The target was a bacterial metal-sensitive transcriptional regulator.

Target sequence: MIEDIKRRALHRARILEGQMRGLEKMIENEDYCIDILTQSLSIQKSLGSLNKLLVDNHLQTHVTEMFEAGGAARETAIAELLKVFELNNNRG

Starting binder sequence: SLEDFAELLALADELEGAGADELEEIAEEFVRVARRSGPPAKNFARDHIEMFIDDVEYEEEDPEEARRKLAVARRAQRELRRLRR

The two are predicted to dock like this:
């Protein structure tokens, strides 16, 4: 993993931890249901931002090497990217 | 309200796509909507602007564009930090 991306991803993971702990407290306190839902939707949005970094790392580390290798390796890298994109779109 | 949060989410997406010329107006609206929103939405806004600043610092290749975007985003971050819970 590229060191800069790793640092950024860890930072976003820590933000998500805080958001999740907040969600837990809101549920425990039986806060207003719309506020709990808002917190949950915020986590979903923030997780998307983390996923973007992970895809960026994959593109910069794995795909670049496979393109330089050429041939079947490049085709595999393209297929993997398409599958990752498909899975990400099927999650809200 | 959920309507305010939906607007905040839309503005968050607009921030991600904006050039420096557009960013000031979008960021001002982002703060304005957060100000009238409840605590979970305010917290989201603070967390989102932090991630946006990180994106600009690492992804904007033009140093002048980056500097202009960061000036706007850090101002918005300071305003968001002043909002009451």
């Amino acid at each position: 993993m590229i060191e800069d991306i790793k640092r950024r991803a860890l930072h976003r993971a820590r933000i998500l931890e805080g958001q999740m702990r907040g969600l837990e407290k809101m549920i425990e306190n039986e806060d207003y249901c719309i506020d709990i839902l808002t917190q949950s939707l915020s986590i979903q949005k923030s997780l998307g931002s983390l996923n973007k970094l992970l895809v960026d790392n994959h593109l910069q580390t794995h795909v670049t090497e496979m393109f330089e290798a050429g041939g079947a390796a490049r085709e595999t890298a393209i297929a993997e990217l398409l599958k990752v994109f498909e899975l990400n779109n099927n999650r809200g | 309200s959920l309507e305010d949060f939906a607007e905040l989410l839309a503005l968050a997406d607009e921030l991600e796509g904006a050039g420096a010329d557009e960013l000031e107006e979008i960021a001002e609206e982002f703060v304005r909507v957060a100000r009238r929103s409840g605590p979970p939405a305010k917290n989201f806004a603070r967390d989102h602007i932090e991630m946006f600043i990180d994106d600009v610092e690492y992804e904007e290749e033009d140093p002048e564009e980056a500097r202009r975007k960061l000036a706007v985003a850090r101002r918005a971050q300071r305003e968001l930090r002043r909002l009451r819970r």

All structures and effects on binding described here were computed, not measured.

## Variant 1: positions 3, 6 and 40

With threonine in place of Glu3, glutamine in place of Ala6 and glutamate in place of Pro40, the predicted outcome was a gain in binding over the starting binder. Thr3, in a loop, met target Tyr32, and Gln6, in helix 1, met target Ile34, where their predecessors had made no steady contact. In helix 3, Pro40 had rested against target Asp35 and Thr38, whereas Glu40 lay against Gly22 and Met26. No single edit could be credited, and all three were carried forward in the parent sequence, the best design so far.

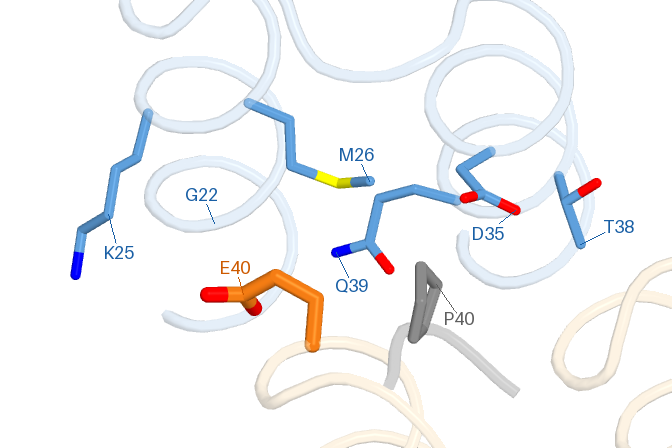
Glutamate in place of Pro40 near target Gly22, Met26, Asp35 and Thr38, with the old side chain gray, the new one orange and target residues blue. Each close-up shows one of several predicted models, with close polar atoms joined by dashes; some don't hold up in repeat predictions, and the text doesn't count them.

## Variant 2: position 54

For arginine in place of Asp54, the computed change in binding was a large decrease from the parent sequence. Asp54, in helix 3, had formed salt bridges with target Arg8 and Arg12. The variant could not be placed reliably on the target, probably because the edit turned attraction to those arginines into repulsion. Asp54 was retained.

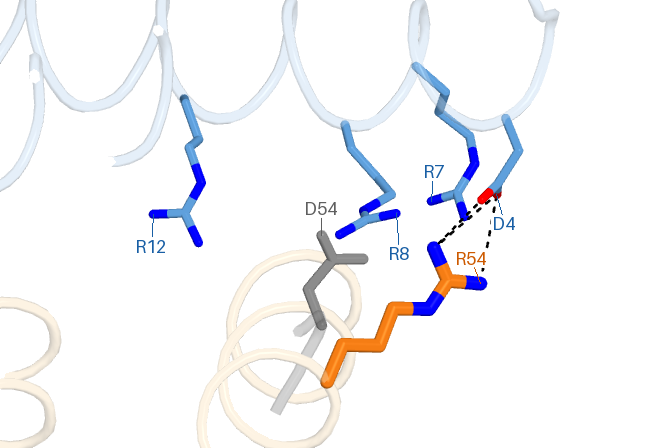
Arginine in place of Asp54, with target Asp4, Arg7, Arg8 and Arg12.

## Variant 3: positions 6, 48 and 64

When given alanine in place of Gln6, phenylalanine in place of His48 and aspartate in place of Glu64, the binder was predicted to bind less strongly. Ala6 lacked the glutamine's contact with target Ile34. Phe48, in helix 3, leaned on target Lys45, which histidine had only grazed, while position 64, in helix 4, made no lasting contact in either form. Binder Thr3 also lost target Tyr32, and binder Glu40 approached the like charge of target Asp35. The cost could not be assigned to one edit, and none was kept.

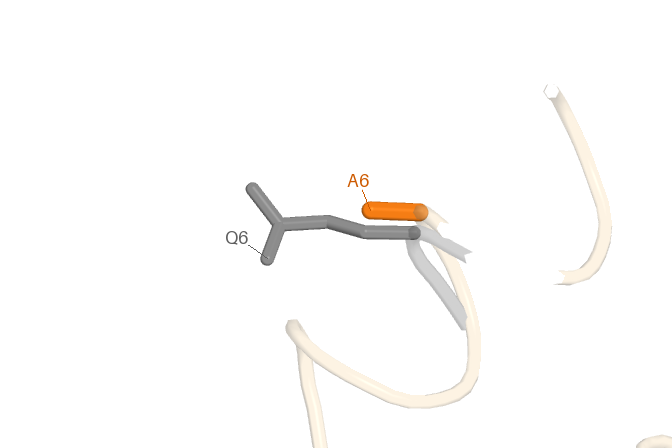
Alanine in place of Gln6, with the old binder overlaid on the new pose and no target residue close enough to draw.

## Variant 4: position 38

Isoleucine in place of Gly38 was expected to lower affinity. This loop position had made no steady contact, and the isoleucine reached target Asp35 and Thr38. However, binder Thr3 and Gln6 lost target Tyr32 and Ile34, respectively, and binder Glu40 again neared target Asp35. The added bulk may have shifted this end of the interface at a cost greater than the new contacts repaid. The edit was dropped.

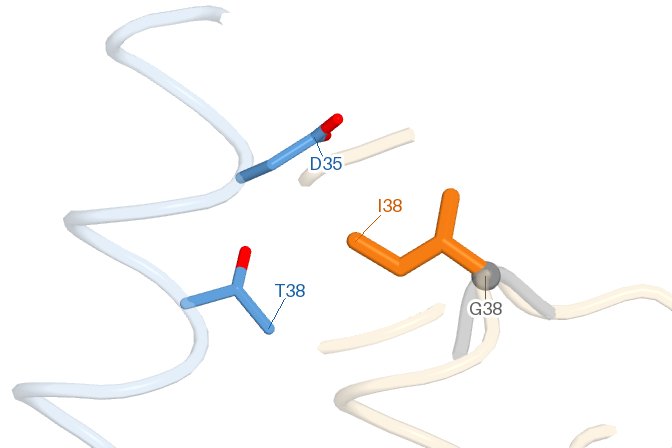
Isoleucine in place of Gly38 beside target Asp35 and Thr38, with the old binder overlaid on the new pose.

## Variant 5: positions 3, 48 and 51

With asparagine in place of Thr3, glutamine in place of His48 and aspartate in place of Met51, affinity was estimated to be far lower than that of the parent sequence. Thr3 had touched target Tyr32, His48 had brushed target Lys45, and Met51, in helix 3, had lain against target Arg12 and Ile15. No dependable complex emerged. A charge beside the nonpolar Ile15 was a plausible cause, although this variant did not separate the edits. All were discarded.

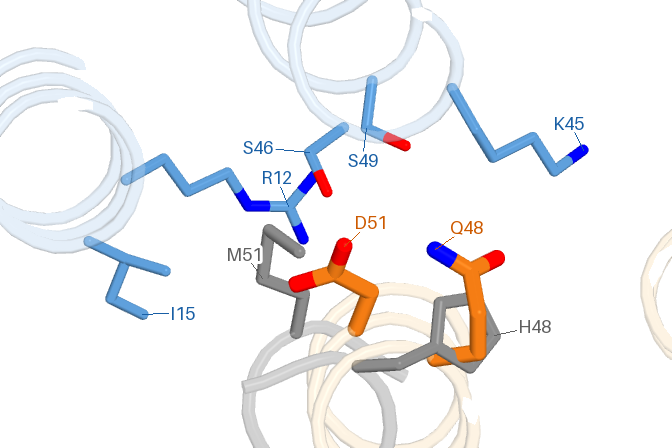
Aspartate in place of Met51 and glutamine in place of His48, with target Arg12, Ile15, Lys45, Ser46 and Ser49.

## Variant 6: position 13

Tyrosine in place of Asp13 pushed predicted binding upward. Asp13, in helix 1, had formed a salt bridge with target Lys45, and the tyrosine instead lay against that residue, while binder Leu9 lost target Ser42. Lysine has a long hydrocarbon stem that can support an aromatic ring. Such packing may have been worth more than an exposed ion pair, particularly with binder Glu16 available to meet the charge. Tyr13 entered the parent sequence.

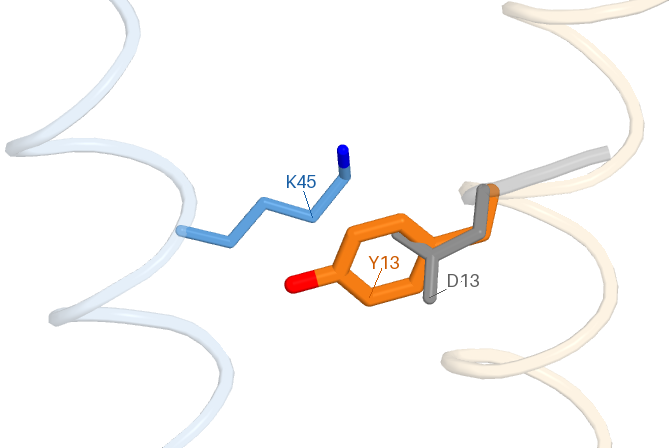
Tyrosine in place of Asp13, with target Lys45.

## Variant 7: position 50

Against the updated parent sequence, the modelled outcome for arginine in place of Glu50 was a large loss of binding. Glu50, in helix 3, had rested against target His11 and formed a hydrogen bond with it. The variant's position on the target was uncertain. An arginine side chain cannot accept a hydrogen bond as a carboxylate does, and its charge probably suited this arginine-rich stretch of the target poorly. Glu50 stayed.

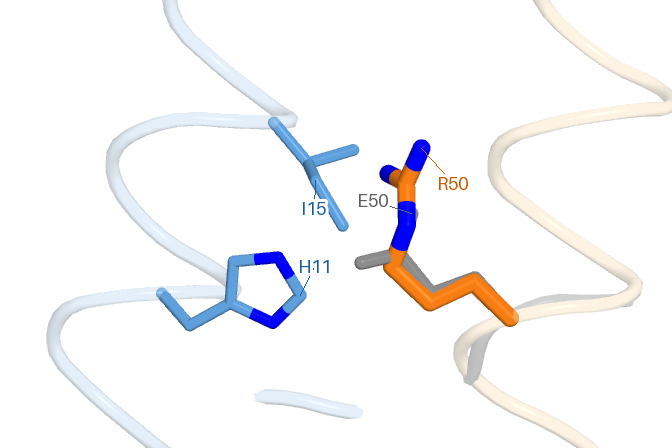
Arginine in place of Glu50 near target His11 and Ile15, with the variant overlaid on the earlier design's pose.

## Variant 8: position 40

For aspartate in place of Glu40, the computed change in binding was a decrease. The shorter side chain kept contact with target Met26, lost Gly22 and sat close to target Asp31. Repulsion between the carboxylates was a likely cause, and a new contact between binder Met51 and target Ser46 evidently did not compensate. The parent sequence was unchanged.

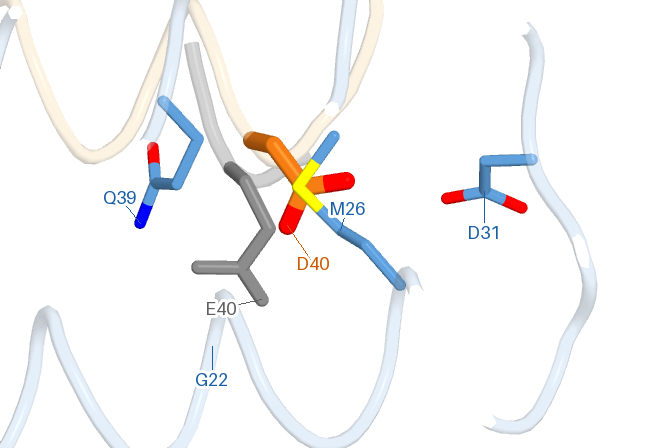
Aspartate in place of Glu40, with target Gly22, Met26, Asp31 and Gln39.

## Variant 9: position 59

With tryptophan in place of Glu59, the binder was predicted to bind about as strongly as the parent sequence. Glu59, in helix 3, had formed salt bridges with target Arg8 and Lys52, whereas the tryptophan lay against Lys52 and Asp56. Binder Leu9, Met51 and Asp54 gained packing, but binder Asp55 lost its bridge to target Arg8, and binder Tyr58 lost target Asp4 and Arg7. The gains and losses appeared to cancel, and the edit was not adopted.

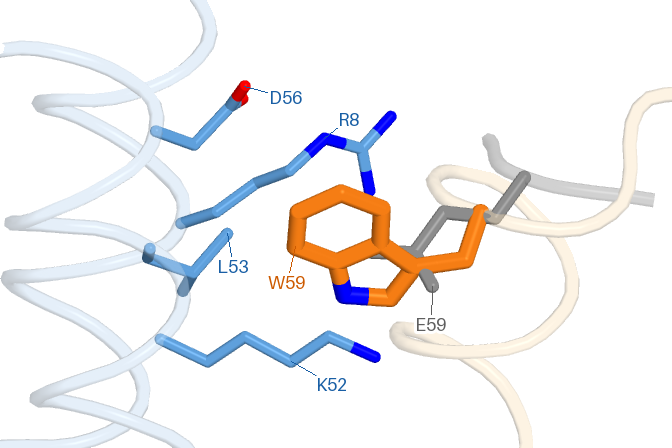
Tryptophan in place of Glu59, with target Arg8, Lys52, Leu53 and Asp56.

## Variant 10: position 51

Aspartate in place of Met51, now alone, was expected to lower affinity sharply. The flexible, nonpolar methionine had fitted against target Arg12 and Ile15, and without it no reliable binding arrangement was found. Although aspartate could in principle pair with the arginine, the site appeared to need hydrophobic reach more than another charge. This edit could have sufficed for the loss in variant 5, and Met51 was kept.

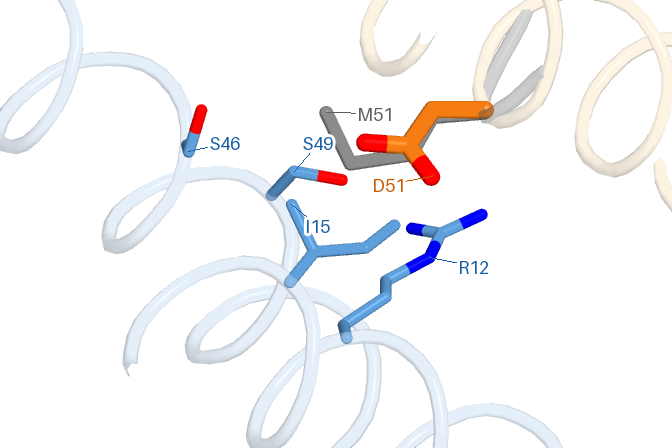
Aspartate in place of Met51 near target Arg12, Ile15, Ser46 and Ser49, with the variant overlaid on the earlier design's pose.

## Variant 11: position 5

The variant with isoleucine in place of Phe5 had an estimated affinity far below that of the parent sequence. Phe5, in helix 1, had spread across target Asp35, Thr38 and Gln39, and the variant could not be positioned with confidence. Isoleucine is also hydrophobic, but its smaller, branched side chain presumably could not cover the same surface as the flat ring. The edit was rejected.

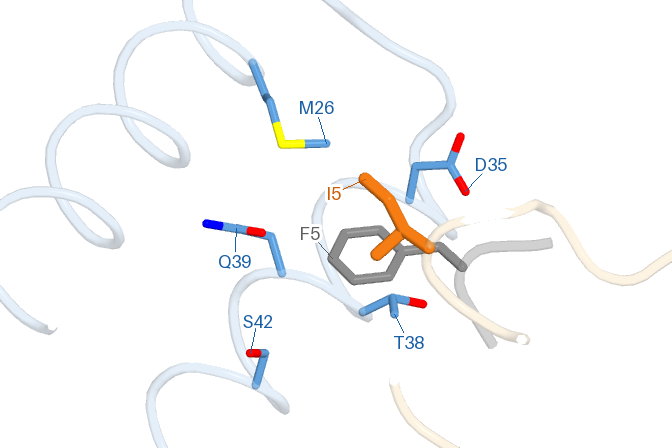
Isoleucine in place of Phe5, with target Met26, Asp35, Thr38, Gln39 and Ser42.

## Variant 12: position 40

Proline in place of Glu40, a return to the starting residue, left predicted binding essentially where it was. Proline touched target Met26 but not Gly22. The Gly22 contact therefore seemed dispensable, which supported charge repulsion as the trouble with aspartate in variant 8. The result also suggested that the gain in variant 1 owed more to the edit at position 3, position 6 or both. Glu40 remained in the parent sequence.

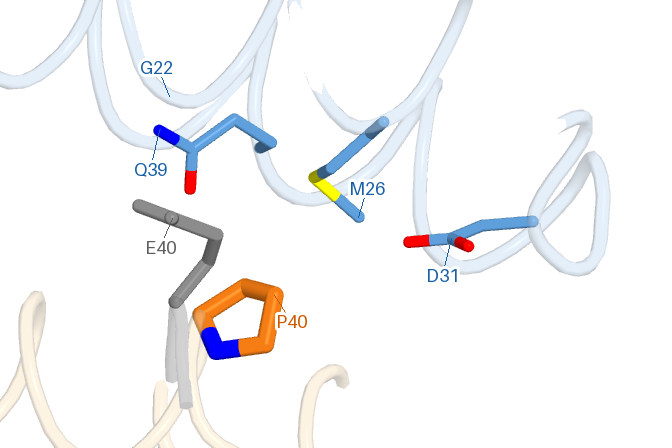
Proline in place of Glu40, with target Gly22, Met26, Asp31 and Gln39.

## Variant 13: position 47

The modelled outcome for leucine in place of Asp47 was a loss of binding. Asp47, in helix 3, had touched target Ile15, and leucine extended that contact to Gly18 and Gln19, while binder Phe5, Leu9 and Glu40 changed partners. These contacts did not clearly explain the loss. Aspartate had hydrogen-bonded to target Gln19 in the starting complex, so a polar group may suit the site better. Asp47 was retained.

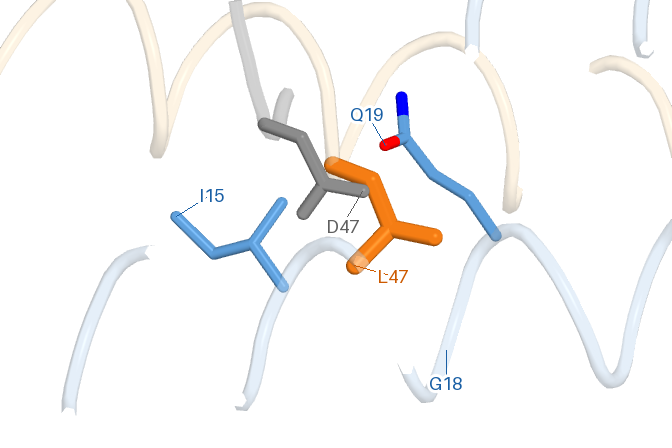
Leucine in place of Asp47, with target Ile15, Gly18 and Gln19.

## Variant 14: position 55

For glutamine in place of Asp55, the computed change in binding was a large decrease. Asp55, in helix 3, had formed salt bridges with target Arg8 and Arg12, and the neutral glutamine instead made a hydrogen bond to target Ser49. Neither that bond nor a new salt bridge from binder Glu40 to target Lys25 made up the difference, which pointed to a need for negative charge beside the arginines. The edit was dropped.

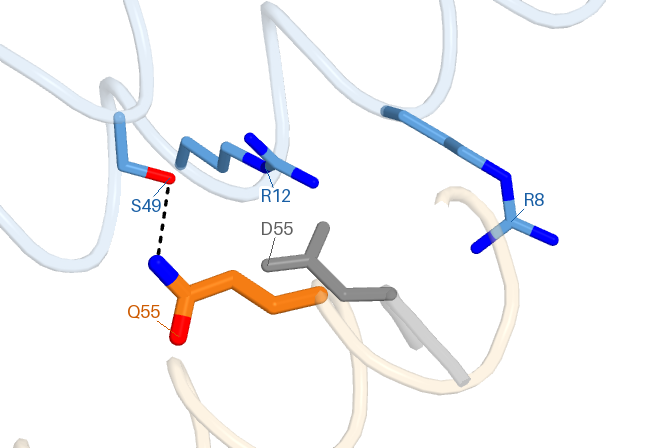
Glutamine in place of Asp55, with target Arg8, Arg12 and Ser49.

## Variant 15: position 16

With aspartate in place of Glu16, the binder was predicted to bind more strongly. Either residue formed a salt bridge from helix 1 to target Lys45. Binder Leu9 regained target Ser42 and binder Met51 regained target Ser46, although binder Glu59 came near the like charge of target Asp56. The shorter side chain may have held the bridge with less loss of flexibility, but the contacts alone did not settle the reason. Asp16 joined the parent sequence.

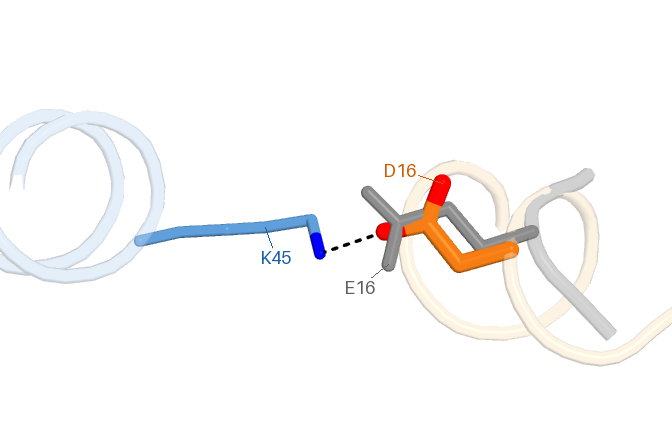
Aspartate in place of Glu16, with target Lys45.

## Variant 16: position 5

Leucine in place of Phe5 was expected to lower affinity greatly. Leucine kept contact with target Thr38 and Gln39 but not Asp35. Binder Thr3 exchanged target Ile34 for Asp35, and binder Gln6 reached target Thr38. These shifts were modest for so large an effect, but together with variant 11 the result suggested that the size and shape of the ring mattered. Phe5 was kept.

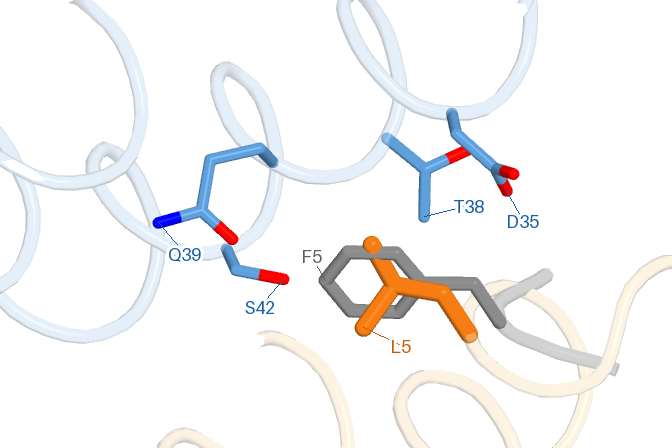
Leucine in place of Phe5, with target Asp35, Thr38, Gln39 and Ser42.

## Final design

The best design was variant 15, which carried Thr3, Gln6, Tyr13, Asp16 and Glu40. It was predicted to bind far more strongly than the starting binder, and its interface was modelled with confidence.

Final binder sequence: SLTDFQELLALAYELDGAGADELEEIAEEFVRVARRSGPEAKNFARDHIEMFIDDVEYEEEDPEEARRKLAVARRAQRELRRLRR

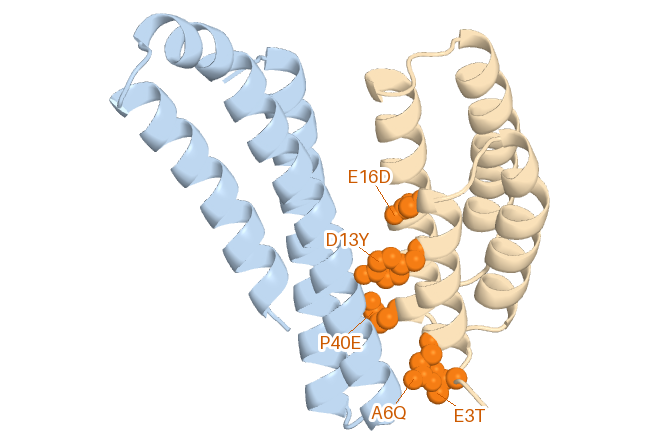
The whole final complex, with the target pale blue, the binder pale orange and the side chains that differ from the start shown as orange spheres.

## What the predictions favored

Along binder helix 3, the predictions favored acidic side chains around a hydrophobic one. Asp54 and Asp55 paired with target Arg8 and Arg12, Glu50 hydrogen-bonded to target His11, and Met51 supplied a long nonpolar side chain against target Arg12 and Ile15. Aspartate was preferred to leucine at binder position 47, near target Gln19. Binder Leu9, Phe44 and Tyr58 also lined the interface but were never edited.

Along helix 1, the predictions favored phenylalanine at position 5, against target Asp35, Thr38 and Gln39. Target Lys45 was best served by tyrosine at binder position 13 for packing and aspartate at position 16 for charge. Binder Thr3 and Gln6, beside target Tyr32 and Ile34, were supported only as part of a group of edits. Two helix 3 positions were more tolerant, with 40 accepting glutamate or proline and 59 accepting glutamate or tryptophan.

By predicted affinity, the binder edits most worth avoiding were arginine at 50 or 54, a neutral amide at 55, aspartate at 51 and a smaller aliphatic side chain at 5. Lesser penalties came with a bulky residue at loop position 38 and with aspartate at position 40, close to target Asp31.